# A nanobody against elongation factor P

The target is bacterial translation elongation factor P, which helps ribosomes translate runs of proline.

Target sequence: MPVRLARTTVSTSQSGIPNGPEVSMVSASQLRTGMAIKYQGQDYRVVAAEYHPGQGKMGGTTHARLQNLSTGTFWEHSFRSDLKLEDMAVEKQTLEFLYANDDQCCFMNPETYEQTEIANVIVGPQAVFLEPGMRLPVEFVEGRPVSVSFPDMLEVKIADTAPPTHQQQDSTFKPAKLENGIEVMVPQFVKTRDVIRLDLQTMKYMDRVKTDAKAKNA

Starting nanobody: ELQLVESGGGLVQAGGSLTVSCAASGFTFRYFLMGWSRQAPGKERELVAAISYVGGTDYADTVKGRFTISRDNAKNTLYLQMNSLKPEDTAMYYCAALFAKGTSLYVEDYDYWGQGTQVTVSG

The predicted pose of the binder on its target:
């Protein structure tokens, strides 16, 4: 039998290999955004939870919005609030993006230089906005990366779009290509080389970053 | 403008097959979570199939095993192959899009919608 189990009393009586993480349990009423739980043989990240106290003899319920850590599928479920659920420790690290390939993105811990490859399914489609040197929060569960957090908004430069129309009241949107090749819709007044603020959750134009024209003359 | 345009609907007999498609433009299709929903007369819209930007799929229990969602990123086109059709599959079918990872079968998650294509199953 391997000595990992500390079966020999001579060499492993101190700081031997851990037997595994302690099982931690929470009631469903304690669920909060950012927790990780096991339920019915699946691992989930808690995206949102709302506790509804019971009335009289009725126990409370907790409505949770969950995302499956293996498939990314969203699932909403109402738990009895007294239900005990196994929760898992979530470790957060800020990692620096290095490069990507077709299947994954490579990040580095900027303090240790340890590299971590994160599958594109975990990073999400916002990965198209990664640039070398960007630092992003990454969550780990049981040593696996399970989430990469992108900012809500990003300033991006227009690489190509049609010239503004001569009609000043035209409120329609037009396609524009960003430097990373992504197409977005922008107002008619937006020009090639403008910098815009883009909502990364919806991919919608928010506004244009104003350029100080006086600074250009200095 | 972001556009989702469905086509391929029509009349089909029970037990038959039909493929509907959705042509996408005005956005970079390959990065979007895509879905098919349907709405029968007098009923609420429901999501029946979803496909992630990396190709993972999810299906409502009512269509699992009969419907297949797929995407062609080179043609910016989403497909739904419907086999073993039943009269209760009669509905307006809508294409939907969301810029997010994973899949979702919740109608309210999707930001962009097409105008729909009618599928009618007789018999």
């Amino acid at each position: 039998m391997p000595v990992r189990l500390a079966r020999t009393t001579v060499s492993t009586s101190q700081s031997g290999i851990p037997n595994g993480p302690e099982v931690s349990m929470v009631s469903a009423s304690q669920l909060r955004t950012g927790m990780a739980i096991k339920y019915q043989g699946q691992d989930y990240r808690v995206v949102a939870a709302e506790y509804h106290p019971g009335q009289g003899k009725m126990g409370g319920t907790t409505h949770a919005r969950l995302q499956n850590l293996s498939t990314g599928t969203f699932w909403e479920h109402s738990f009895r609030s007294d239900l005990k659920l196994e929760d898992m420790a979530v470790e957060k690290q800020t990692l620096e993006f290095l490069y990507a390939n077709d299947d994954q993105c490579c990040f580095m811990n900027p303090e240790t230089y340890e590299q971590t490859e994160i599958a594109n399914v975990i990073v999400g489609p916002q990965a198209v906005f990664l640039e070398p040197g960007m630092r992003l929060p990454v969550e780990f569960v049981e040593g696996r990366p399970v989430s990469v957090s992108f900012p809500d908004m990003l300033e991006v430069k227009i690489a190509d779009t049609a010239p503004p129309t001569h009609q000043q009241q035209d409120s329609t949107f037009k396609p524009a290509k960003l430097e990373n090749g992504i197409e977005v819709m922008v107002p008619q007044f937006v020009k090639t080389r403008d910098v815009i603020r883009l909502d990364l959750q919806t991919m919608k134009y928010m506004d244009r970053v104003k350029t100080d024209a006086k600074a250009k003359n200095a | 403008e972001l556009q989702l345009v469905e086509s391929g609907g029509g009349l089909v007999q029970a037990g038959g097959s039909l493929t509907v498609s959705c042509a996408a433009s005005g956005f970079t299709f390959r990065y979007f979570l895509m879905g098919w929903s349907r709405q029968a007369p007098g009923k609420e819209r429901e999501l029946v199939a979803a496909i992630s930007y990396v190709g993972g799929t999810d299906y409502a229990d009512t269509v699992k095993g009969r419907f297949t969602i797929s995407r062609d990123n080179a043609k910016n086109t989403l497909y739904l192959q419907m086999n073993s059709l039943k009269p209760e599959d009669t509905a307006m079918y809508y294409c939907a899009a969301l810029f997010a990872k994973g899949t979702s079968l919740y109608v309210e998650d999707y930001d962009y919608w097409g105008q729909g294509t009618q599928v009618t199953v007789s018999g």

The site spans the target's strands around R65 and F74, a helical stretch from N120 to V128, and a patch around I182 and M203. Numbering is sequential along each chain, with no antibody scheme, and every change is in the binder. All structures and binding effects here are computed rather than measured.

## CDR2 and CDR3 across the site

Problem 1. Binder Y53 hydrogen-bonds to the backbone of target N120 and G124, while binder F99 rests against target P125, Q126, F129 and M203. Does Y to A at position 53, with F to Q at position 99, compromise recognition?

Solution. Yes, predicted recognition is severely compromised, and no reliable complex emerges. Losing two aromatic rings probably removes packing around target P125, though neither change is isolated.

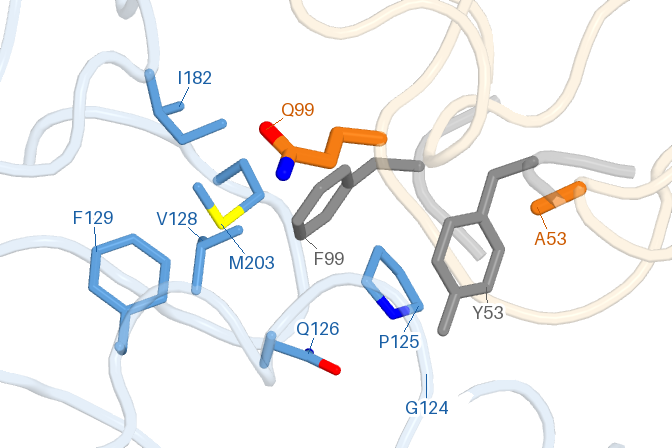
Y to A at position 53 and F to Q at position 99 near target P125 and M203, with old side chains gray, new ones orange and target residues blue. Each close-up shows one of several predicted models, with close polar atoms joined by dashes; the description keeps to bonds found in a majority of the models.

Problem 2. Binder G102 grazes target T71 and G72, and binder T103 hydrogen-bonds to target T73 and F74. What's the effect of G to N at position 102, with T to S at position 103?

Solution. Strongly negative, as predicted. The binder's placement becomes uncertain. Either change might disturb the turn that aligns CDR3 with the target strand.

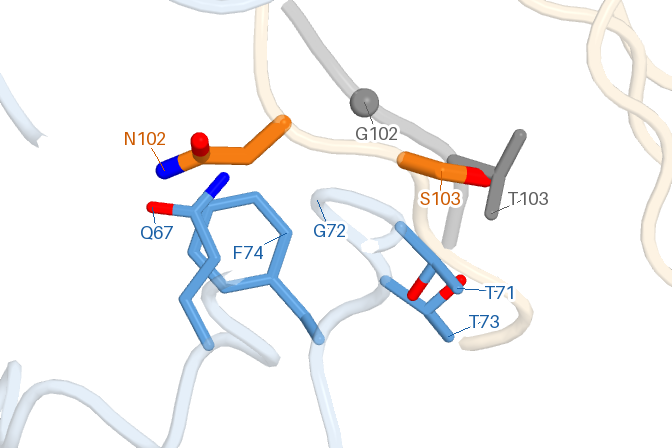
G to N at position 102 and T to S at position 103, overlaid on the earlier pose beside target T71 to F74.

Problem 3. Binder Y53 lies against target G124 and P125, and binder D109 forms a salt bridge with target R65. Does Y to R at position 53, with D to P at position 109, impair binding?

Solution. Yes, modelled binding is greatly impaired, with no dependable pose. The lost ring, the lost charge or proline's rigidity could each contribute.

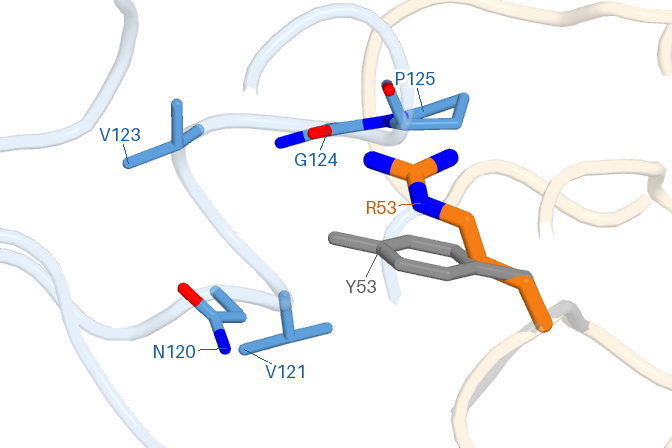
Y to R at position 53, overlaid on the earlier pose near target N120, G124 and P125.

Problem 4. Binder Y53 offers the target's helical stretch both packing and hydrogen bonds. Is binding diminished by Y to Q at position 53 alone?

Solution. Yes, predicted binding is sharply diminished, and no clear arrangement forms. Glutamine can also hydrogen-bond, so tyrosine's reach and flat ring probably matter.

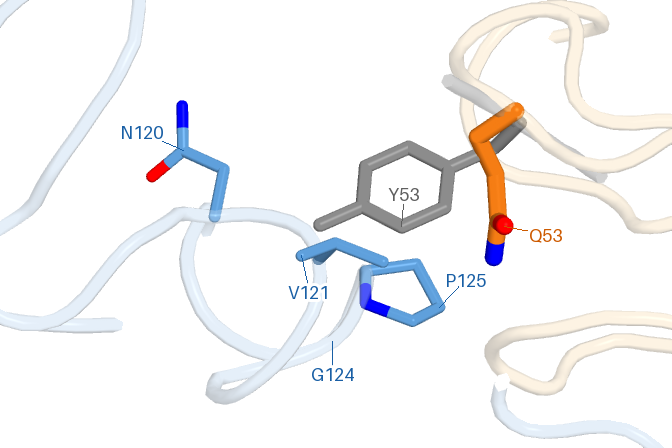
Y to Q at position 53, overlaid on the earlier pose near target N120, G124 and P125.

Problem 5. Binder S52 has no consistent target contact. Does S to N at position 52 compromise recognition?

Solution. No, predicted recognition improves, making this the best design so far. Binder N52 brushes target V121, binder Y31 gains packing on target P125, and binder K101 bonds to the backbone of target V148. Binder F32 and Y112 lose contacts with target T202 to K204. The benefit may come from a shift in how the loops sit.

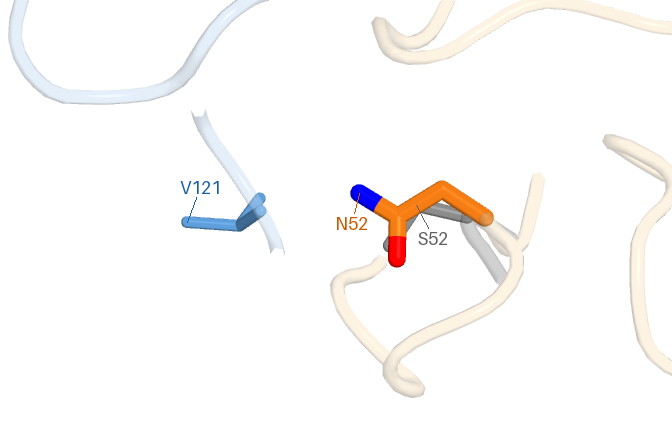
S to N at position 52, beside target V121.

## CDR3 near target R65

Problem 6. Binder S104 lightly contacts target R65 and F74. What's the effect of S to Q at position 104?

Solution. The computed effect is strongly negative, leaving the pose unresolved. A larger side chain may not fit here.

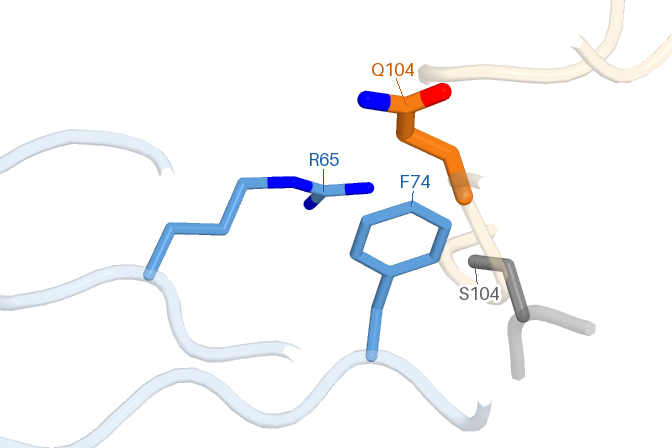
S to Q at position 104, overlaid on the earlier pose beside target R65 and F74.

Problem 7. Binder D109 pairs with target R65. Does D to E at position 109 impair binding?

Solution. Yes, predicted binding is badly impaired, without a trustworthy pose. The charge is retained, so the extra length may misplace the carboxylate.

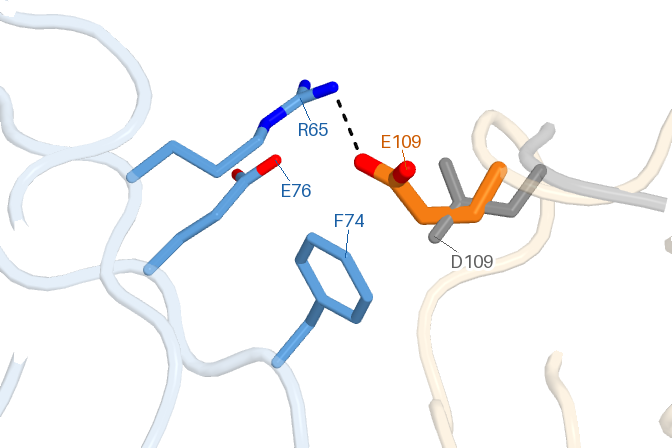
D to E at position 109, near target R65, F74 and E76.

Problem 8. Binder D109 sets a small anion against target R65. Is binding diminished by D to Y at position 109?

Solution. Yes, modelled binding is much diminished, and docking is uncertain. Tyrosine cannot form the salt bridge and may crowd the strands.

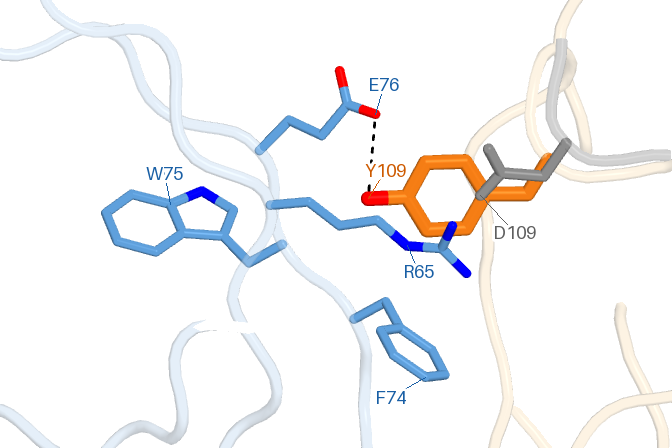
D to Y at position 109, near target R65 and F74 to E76.

## Contacts with the target's backbone and strands

Problem 9. Binder T28 touches target I182 and bonds to the backbone of target E183, as binder Y53 does to that of target N120 and G124. Does T to V at position 28, with Y to D at position 53, compromise recognition?

Solution. Yes, predicted recognition suffers heavily, with no convincing complex. Mutant 4 suggests that losing the tyrosine could suffice, so valine's effect remains unknown.

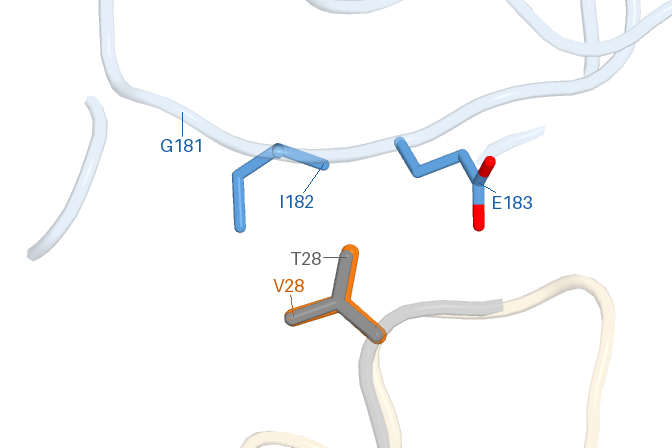
T to V at position 28, overlaid on the earlier pose beside target G181 to E183.

Problem 10. Binder D109 complements the charge of target R65. What's the effect of D to N at position 109?

Solution. Strongly negative in the prediction, which yields no settled pose. Asparagine is similar in size but neutral, suggesting that charge matters as well as length.

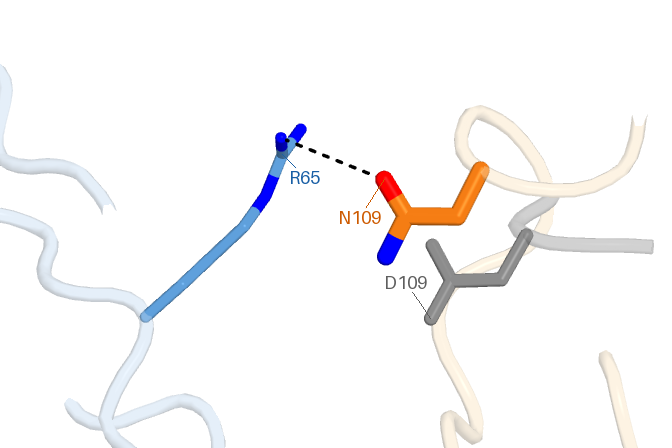
D to N at position 109, beside target R65.

Problem 11. Binder K101 touches target G124 and bonds to the backbone of target V148. Binder Y106 lies against target W75 and E76, bonding to the latter's backbone. Does K to F at position 101, with Y to R at position 106, impair binding?

Solution. Yes, computed binding is severely impaired, and the new contacts are uncertain. Losing either lysine's hydrogen bonding or tyrosine's packing could be responsible.

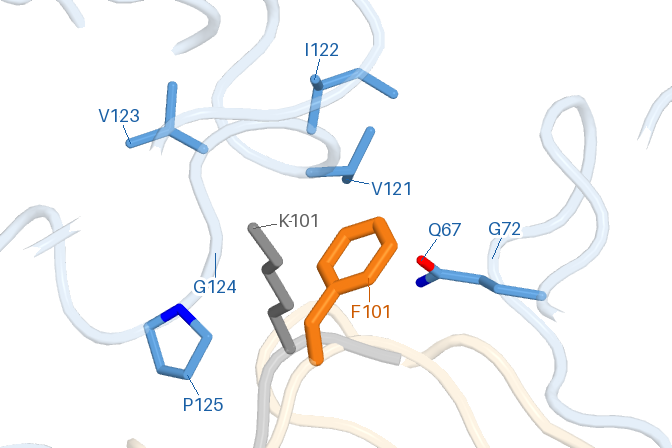
K to F at position 101, near target V121 to P125.

Problem 12. Binder T103 pairs backbone to backbone with target G72 and F74 and hydrogen-bonds to target T73. Is binding diminished by T to N at position 103?

Solution. No, predicted binding is about the same, and the change is not carried forward. The backbone bonds persist, the bond to target T73 disappears, and binder D109 now sits near the like-charged target E76. Backbone pairing seems to matter more than the hydroxyl, which casts suspicion on the glycine replacement in mutant 2.

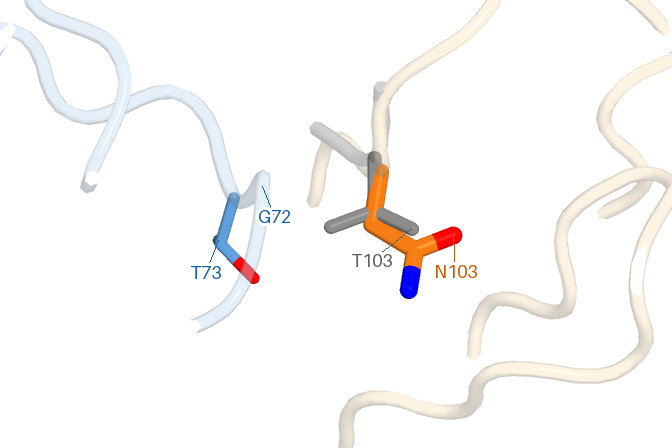
T to N at position 103, beside target G72 and T73.

Problem 13. Binder S104 only skims target R65 and F74. Does S to V at position 104 compromise recognition?

Solution. Yes, modelled recognition is greatly compromised, with no secure placement. Such light contacts explain little, but the valine and glutamine results together suggest that the loop needs a small residue here.

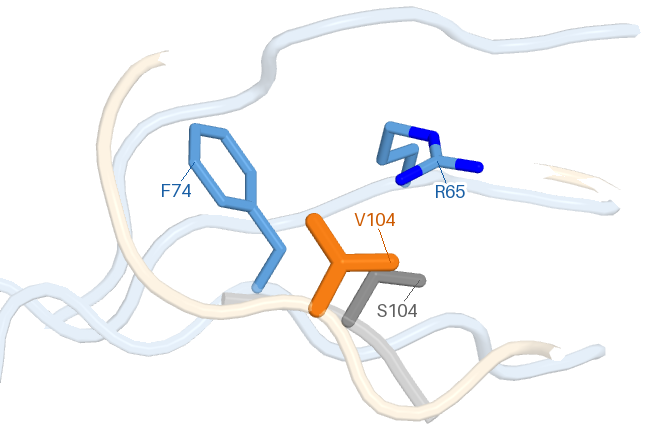
S to V at position 104, beside target R65 and F74.

## CDR1 and the opposite side of the site

Problem 14. Binder Y31 rests on target P125, V128 and I182. What's the effect of Y to L at position 31?

Solution. Positive, by prediction, and this becomes the best design so far. Leucine keeps those contacts, while binder D111 gains a salt bridge with target K204. An aliphatic side chain may fit this nonpolar patch more comfortably.

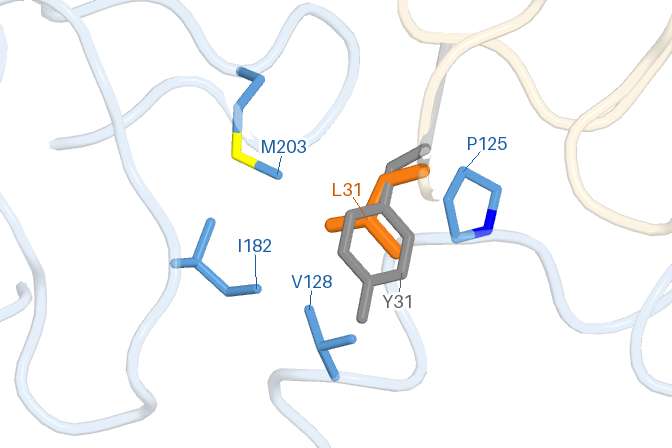
Y to L at position 31, among target P125, V128, I182 and M203.

Problem 15. Binder D109 still forms its salt bridge with target R65. Does D to T at position 109 impair binding?

Solution. Yes, predicted binding is impaired. Threonine only grazes target R65, so the lost charge pair is the likely cause. The drop is milder than for earlier replacements here, though the parent design also differs.

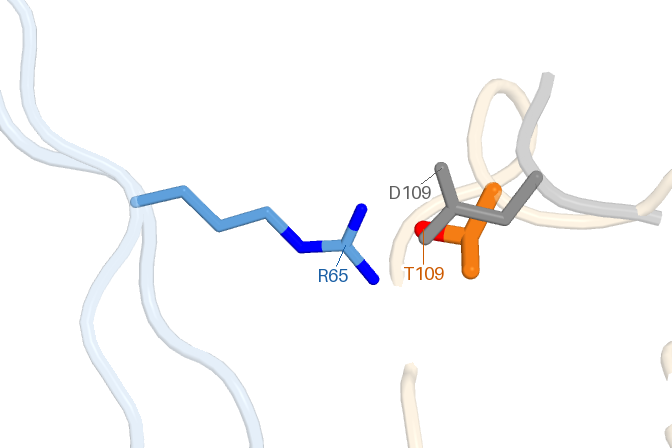
D to T at position 109, beside target R65.

Problem 16. The backbone of binder F27 hydrogen-bonds to target E183, and binder D58 bonds to target T73. Is binding diminished by F to N at position 27, with D to T at position 58?

Solution. No, predicted binding is enhanced, and both changes are kept. Binder N27 lies against target E183 and bonds to the backbone of target G181 and E183, while binder T58 scarcely reaches target T73. Binder T28, L31 and F32 gain packing on target M203. Binder T28 loses its earlier contacts, and binder D111 its salt bridge. The new amide may help reseat CDR1, but neither change is tested alone.

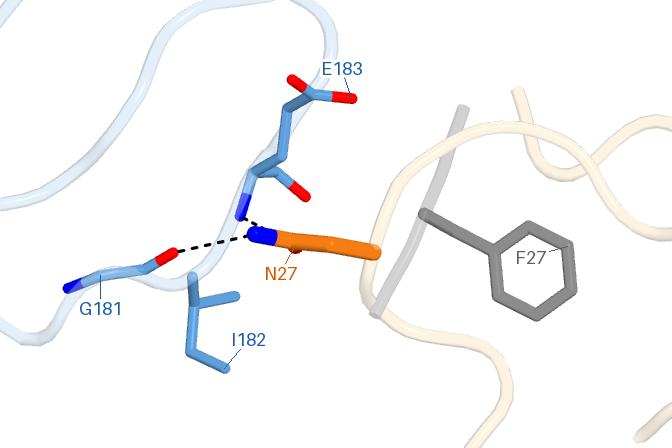
F to N at position 27, beside target G181, I182 and E183.

## What this target wants

The best design overall is mutant 16, predicted to bind far better than the start. It carries N27, L31, N52 and T58.

Final sequence: ELQLVESGGGLVQAGGSLTVSCAASGNTFRLFLMGWSRQAPGKERELVAAINYVGGTTYADTVKGRFTISRDNAKNTLYLQMNSLKPEDTAMYYCAALFAKGTSLYVEDYDYWGQGTQVTVSG

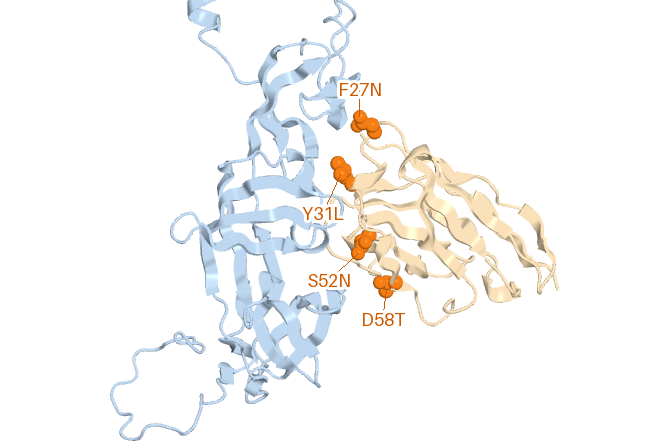
The final complex, with the target pale blue, the binder pale orange and side chains that differ from the start as orange spheres.

The predictions favor tyrosine at binder position 53 against the target's helical stretch, aspartate at 109 facing target R65, and a small serine at 104. Binder position 103 accepts threonine or asparagine, both preserving the backbone pairing. Asparagine is favored at 52, and leucine at 31 over the nonpolar patch. Binder N27 and T58 are supported only as a pair, while binder F99, K101, G102 and Y106 look worth keeping on the weaker evidence of double changes.

The predictions disfavor removing the ring at binder position 53, enlarging the side chain at 104, and altering either the charge or the reach at 109.